User: The target is a DUF2958 family protein from Halanaerobium.

Target sequence: MKLLTKEIEKKLPAIEEAKNSENCIVQVKYFHPLSSWTWYVAGYTDDHFWGLVDGDFLETGLISLEELKSVKLLGLGVERDLHFEPKPMSEVRKEIQKTRR

Starting minibinder: SPNMPLSERYMREAKADPELTYRRIGRLMANPEMIEAAMDAFRELYEIMGDRELLIRVLKSIIANEKDYGLTPEARRRLEGLLAEVEAQ

Modelled complex:
Amino acid sequence: MKLLTKEIEKKLPAIEEAKNSENCIVQVKYFHPLSSWTWYVAGYTDDHFWGLVDGDFLETGLISLEELKSVKLLGLGVERDLHFEPKPMSEVRKEIQKTRR
Amino acid sequence: SPNMPLSERYMREAKADPELTYRRIGRLMANPEMIEAAMDAFRELYEIMGDRELLIRVLKSIIANEKDYGLTPEARRRLEGLLAEVEAQ
């Protein structure tokens, strides 16, 4: 599965723009089918995404595209959620907080 | 990097809760295209963990709850085959 398409890349602002935006939009969601870790991406510069990471903690962070492409866990790799609709990071955070309890 | 590579983090998560990981693999069985990948994942995790009684218990639970897992007849047969194989060990 292709994680970064030309269409997605065009929609992603540079990381500094995303970080400084009061209403940054999460454009894409990455996940692994066998993991609880989820990456909600709002910015892209060079080989790195920036976004909200739902893992051990719910926090923003950097994500290497090359590292995401290289993941293999029990024969499976990271996938892009094809049904995810872009939305403000604040809405994603609220949705996650409801389900983590 | 100074941080654990993402693949290692995922494997640590899988090994920390192998029952949950087996159930996630079971959820893949609802998709006929994923049956072979799911069966391979069951076997690989079992090879890593070695906990026979855990896998038997989880397989029985998945089969008993086939509606919740969306199992097709083929997926159910594949799980029953694996269960029988593990029980014979």
């Amino acid at each position: 599965m292709k994680l970064l398409t030309k269409e997605i890349e065009k929609k992603l602002p540079a990381i500094e723009e995303a970080k400084n935006s009061e209403n940054c939009i999460v454009q894409v969601k990455y996940f692994h089918p066998l993991s609880s870790w989820t990456w909600y991406v709002a910015g892209y510069t060079d080989d790195h995404f920036w976004g909200l990471v739902d893992g051990d903690f719910l926090e923003t962070g950097l994500i290497s595209l090359e590292e995401l492409k290289s993941v293999k866990l029990l024969g499976l790799g990271v996938e892009r959620d094809l049904h995810f609709e872009p939305k403000p990071m604040s809405e994603v955070r609220k949705e996650i907080q409801k389900t983590r309890r | 990097s100074p941080n654990m590579p993402l693949s290692e983090r995922y494997m640590r998560e899988a090994k920390a809760d192998p029952e949950l990981t087996y159930r996630r693999i079971g959820r893949l069985m609802a998709n006929p295209e994923m049956i072979e990948a799911a069966m391979d994942a069951f076997r690989e995790l079992y090879e890593i963990m070695g906990d026979r009684e855990l896998l038997i218990r989880v397989l029985k639970s998945i089969i008993a709850n086939e509606k919740d897992y969306g199992l097709t007849p083929e997926a159910r047969r594949r799980l029953e085959g694996l269960l029988a194989e593990v029980e014979a060990q």

All structures and binding outcomes here are computed, not measured. How does L6F/E13K/L45F fare?

Model: It comes out behind the starting design in the prediction. In the binder's first helix, Phe6 keeps Leu6's contacts with target Trp39, Glu67 and Val71 and adds Trp37, but loses a backbone hydrogen bond to Glu67. Lys13 trades Glu13's hydrogen bonds with target Ser35 and Ser36 for a salt bridge to Asp56. Phe45, like Leu45, rests against target Leu74. The lost hydrogen bonds may matter, but no mutation can be singled out.

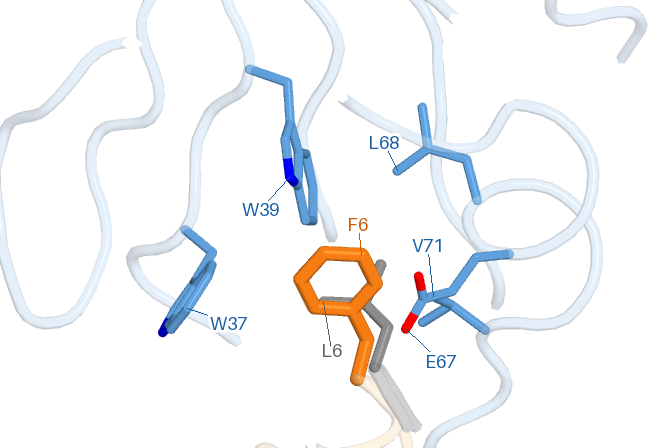
L6F is shown with target Trp37, Trp39, Glu67 and Val71, with the old side chain gray, the new one orange and target residues blue. Dashes in these pictures mark polar contacts in a single prediction; a bond that most other predictions lack is treated as absent in the text.

User: What about R24K?

Model: The prediction puts it behind the parent, still the starting design. Arg24, in the binder's second helix, lies along target Leu34, Ser35 and Ser36 and hydrogen-bonds to Leu34's backbone. Lysine only leans on Leu34, and binder Leu6 loses its backbone bond to target Glu67. Arginine's longer reach probably covers this loop better.

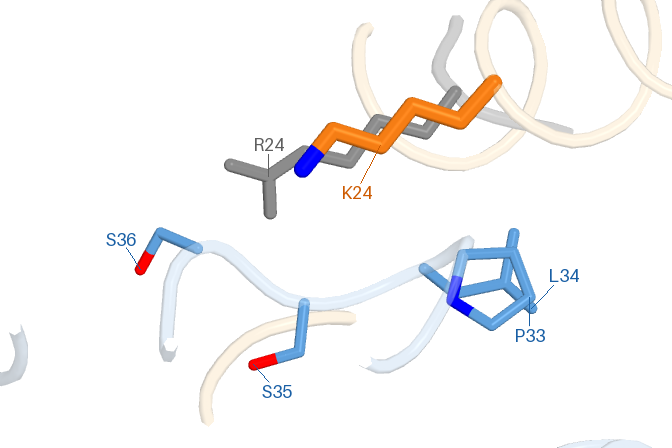
R24K is shown beside target Leu34, Ser35 and Ser36.

User: And the same substitution at R27K?

Model: This candidate comes out about level, so the parent stays. Neither side chain at this second-helix position touches the target consistently, and the positive charge is conserved.

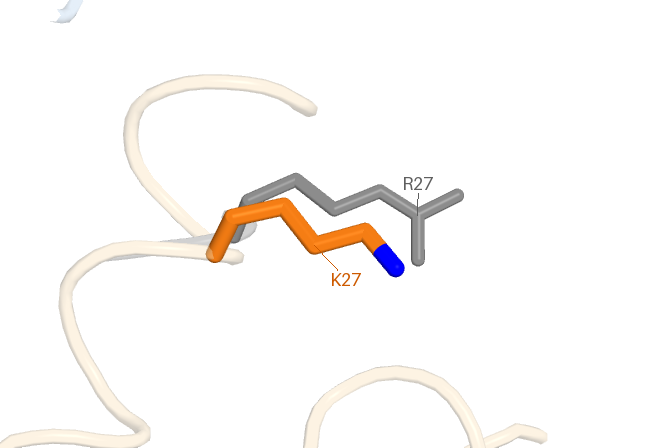
R27K is shown, with no target residue near enough to draw.

User: What does M49E do?

Model: It falls behind in the prediction. Neither methionine nor glutamate at this third-helix position makes lasting contact with the target, so the interface offers no explanation. Replacing a hydrophobic side chain with a charged one might disturb the binder's own packing.

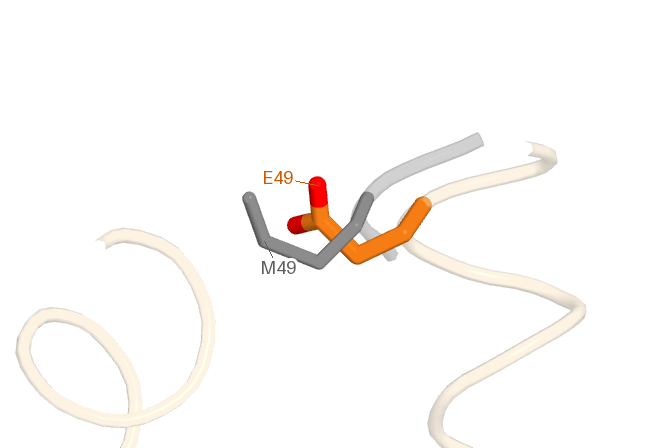
M49E is shown, with no target residue within drawing range.

User: How does S7P/A14N/T21A compare?

Model: It comes out far behind in the prediction. Pro7 loses Ser7's hydrogen bond to the backbone of target Lys72, while Asn14 and Ala21, like their predecessors, only graze target leucines. The binder shifts: its Leu6 leaves target Glu67 and Val71, and its Asn3 engages Trp39, Val53 and Leu62. Proline lacks a hydroxyl and can distort a helix, which makes it a suspect, though the other mutations could contribute.

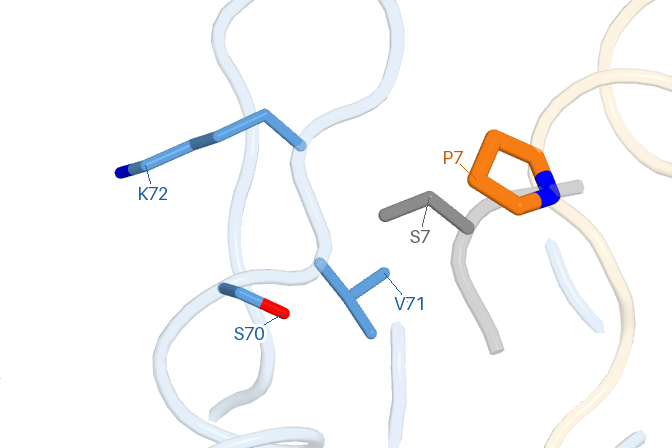
S7P is shown near target Ser70, Val71 and Lys72.

User: What happens with E13L?

Model: The candidate trails the parent in the prediction. Glu13 hydrogen-bonds to target Ser35 and Ser36, including Ser36's backbone, whereas leucine's side chain cannot form such bonds and loses touch with the target. Binder Arg9 gains a salt bridge to target Asp56, apparently too little to compensate. This serine pair seems to favor a hydrogen-bond acceptor.

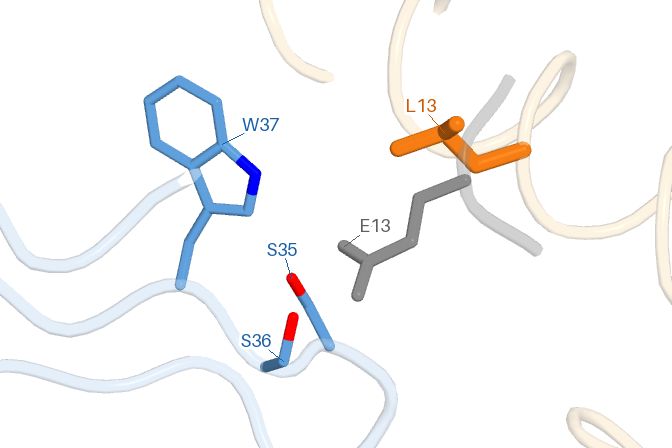
E13L is shown next to target Ser35, Ser36 and Trp37.

User: And T21I?

Model: The prediction is roughly a tie, and Thr21 stays. From the second helix, threonine brushes target Leu74, and isoleucine brushes both Leu74 and Leu34. Elsewhere, binder Tyr10 leaves target His32, and Glu13 lets go of Ser35 while holding Ser36. Threonine's hydroxyl appears dispensable when a similarly branched side chain replaces it.

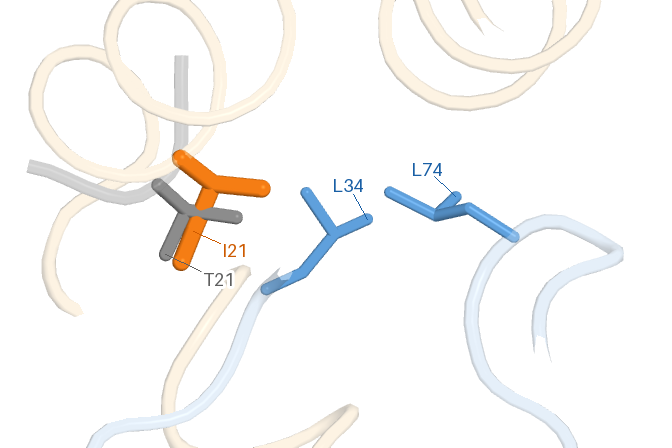
T21I is shown with target Leu34 and Leu74.

User: What about P5Y/E13I/M34I?

Model: This one lands far behind in the prediction, with no reliable placement on the target, so its contacts are unknown. In the parent, binder Pro5 and Met34 only skim target Glu67 and Leu76, respectively. Isoleucine cannot make Glu13's hydrogen bonds to the serines, a plausible cost that cannot be separated from the other changes.

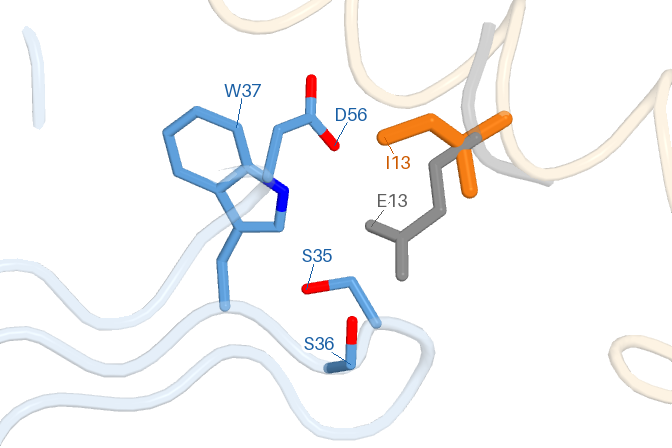
E13I is shown with target Ser35, Ser36, Trp37 and Asp56.

User: How does A14L do?

Model: It comes out about even and is not kept. Ala14, in the first helix, just reaches target Leu73, while leucine nestles against Leu34, Leu73 and Leu74. The hydrophobic chemistry matches, yet the added contact brings no clear predicted gain.

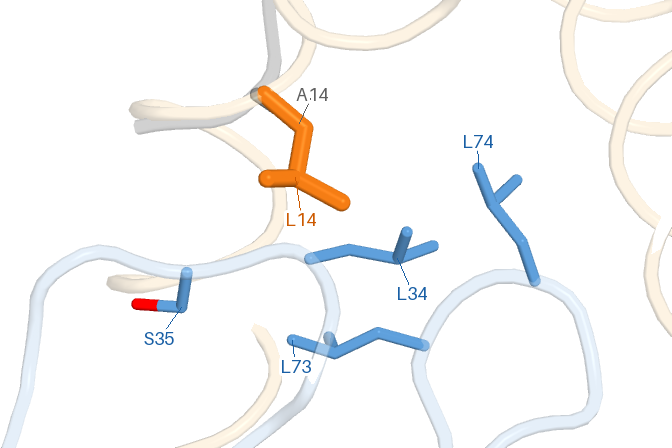
A14L is shown among target Leu34, Leu73 and Leu74.

User: And E8A?

Model: The prediction is essentially unchanged, so the parent stands. Although position 8 lies in the binder's first helix, neither glutamate nor alanine there engages the target, and the charge seems unimportant.

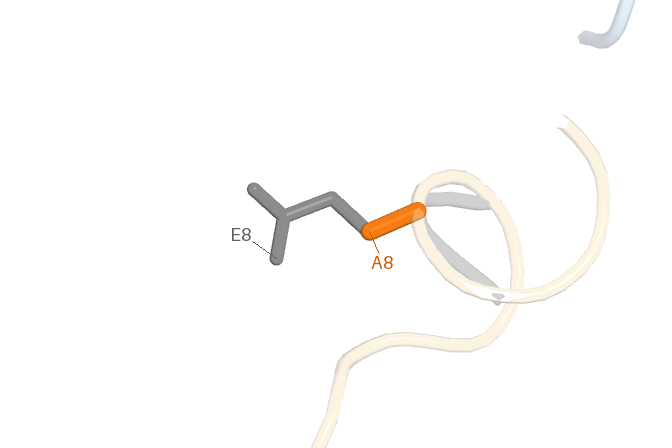
E8A is shown, with no target residue close enough to include.

User: What comes of A14Q/R24M/E44K?

Model: The prediction places it behind the parent. Gln14 gains a hydrogen bond to the backbone of target Leu34, while Met24 loses Arg24's bond there and its contact with Ser36. Lys44, like Glu44, lies against target Leu74. Binder Leu28 now meets target Pro33, but Glu13 loses Ser35 and its bond to Ser36's backbone, and sits near the target's negatively charged Asp56. That repulsion may hurt, though which mutation is responsible is unclear.

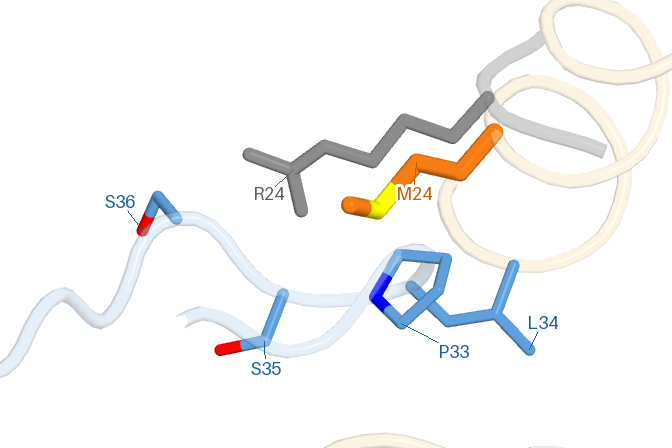
R24M is shown beside target Pro33, Leu34, Ser35 and Ser36.

User: What about E44F?

Model: It comes out behind in the prediction. Both glutamate and phenylalanine touch target Leu74 from the third helix, so the contacts do not explain the drop. A hydrophobic neighbor is evidently no guarantee that an aromatic ring will help.

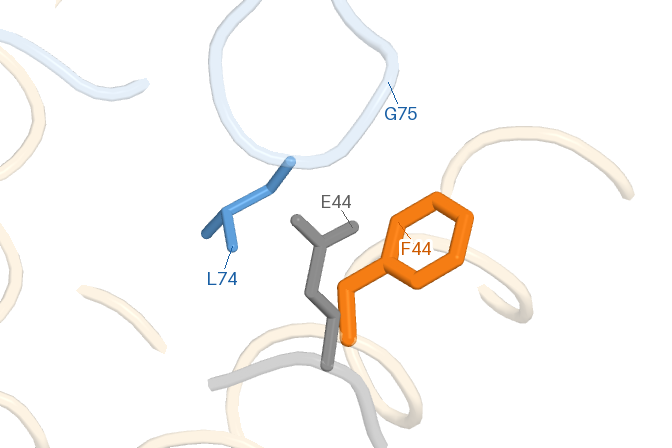
E44F is shown near target Leu74 and Gly75.

User: How does T21S fare?

Model: The prediction leaves it far behind, and the binder cannot be positioned with confidence. Thr21's light touch on target Leu74 hardly accounts for that. Since isoleucine is tolerated and alanine appears in another candidate that falls far behind, a branched side chain here may support the binder's own packing.

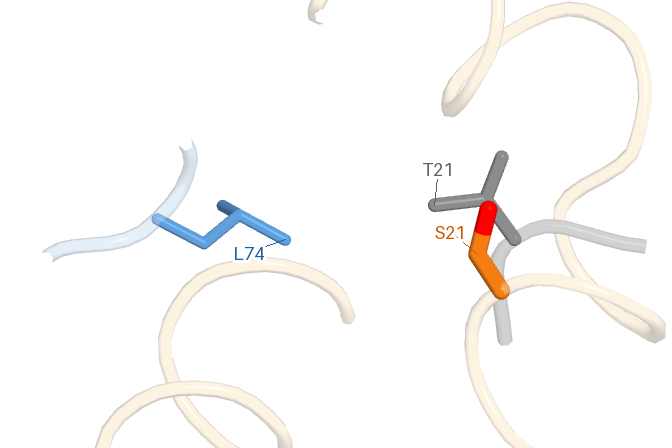
T21S is shown with target Leu74.

User: And P5E/L28F/A41L?

Model: This candidate comes out far behind in the prediction, without a trustworthy binding arrangement. The original residues sit at the interface's fringe: Pro5 by target Glu67, Leu28 by Pro33, Leu34 and Leu76, and Ala41 by Leu74. Glu5 might repel Glu67, or the larger side chains might crowd the binder's helices, but neither idea is tested alone.

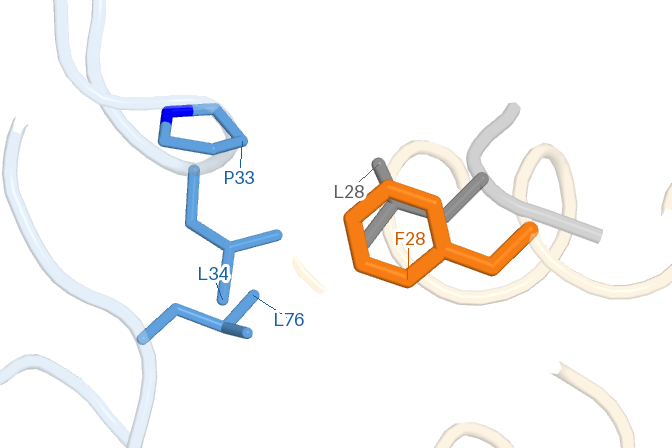
L28F is shown near target Pro33, Leu34 and Leu76.

User: What does L6A do?

Model: It comes out ahead in the prediction and becomes the parent. Ala6 still touches target Glu67 but gives up Leu6's backbone bond to it, along with Trp39 and Val71. Binder Tyr10 also leaves target His32 and Ser35, and Arg24 loses its hydrogen bond to Leu34. These losses do not explain a gain, though leucine may be slightly too bulky here.

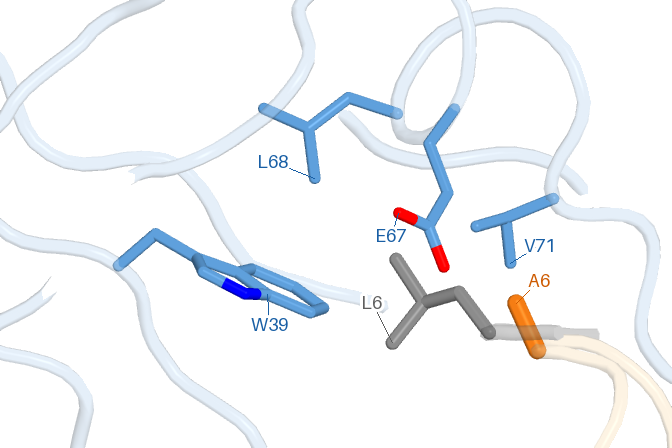
L6A is shown with target Trp39, Glu67 and Val71.

User: What about A6V/Y10L/L45F?

Model: The prediction puts it far ahead of the Ala6 parent, and all three mutations are kept. Val6 fits against target Trp37, Trp39, Glu67 and Val71 and restores the backbone bond to Glu67. Leu10 keeps Tyr10's contacts with target Trp37 and Leu73, exchanging Trp39 and Val71 for His32 and Ser35. Phe45 takes over Leu45's contact with target Leu74. Binder Leu28 gains target Leu34, while Met11 loses Leu74. Valine and leucine may share this largely hydrophobic patch more comfortably, but no mutation is isolated, and L45F also appears in a candidate that falls behind.

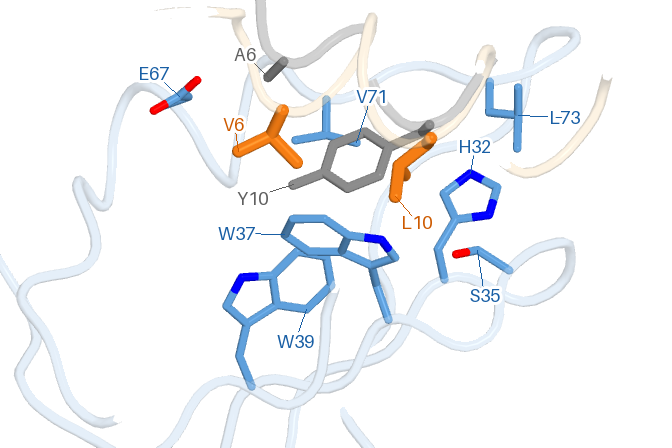
Y10L and A6V are shown with target His32, Trp37, Trp39, Glu67, Val71 and Leu73.

User: Which design is best overall?

Model: That last candidate, which carries L6V/Y10L/L45F relative to the start. It comes out far ahead of the starting design in the prediction, with a confidently modelled interface.

Final sequence: SPNMPVSERLMREAKADPELTYRRIGRLMANPEMIEAAMDAFREFYEIMGDRELLIRVLKSIIANEKDYGLTPEARRRLEGLLAEVEAQ

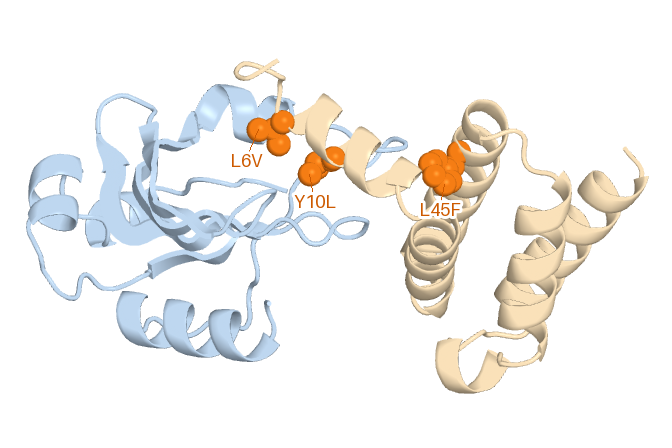
The final complex is shown with the target pale blue, the binder pale orange and side chains that differ from the start as orange spheres.

User: What does this target want from a binder?

Model: The predictions favor moderately sized hydrophobic side chains on the first helix: Val6 against target Trp37, Trp39 and Val71, Leu10 against His32, Trp37 and Leu73, and Met11 and Ala14 against Leu73. Polar contacts accompany them, with binder Ser7 bonding to the backbone of target Lys72, Arg9 pairing with Asp56, and an acceptor, Glu13, holding Ser35 and Ser36.

From the second helix, Arg24, Ile25 and Leu28 cover target Leu34, with arginine preferred to lysine at 24. From the third, Glu44 and Phe45 meet target Leu74. Binder position 21 seems to need a branched side chain such as threonine or isoleucine.

The predictions disfavor leucine at binder position 13, serine at 21, phenylalanine at 44 and glutamate at 49, while proline at 7 is suspect only as part of a combination. Overall, they appear to reward fit more than added contact: enlarging Ala14 to leucine brings no clear gain, while shrinking Leu6 to alanine comes out ahead.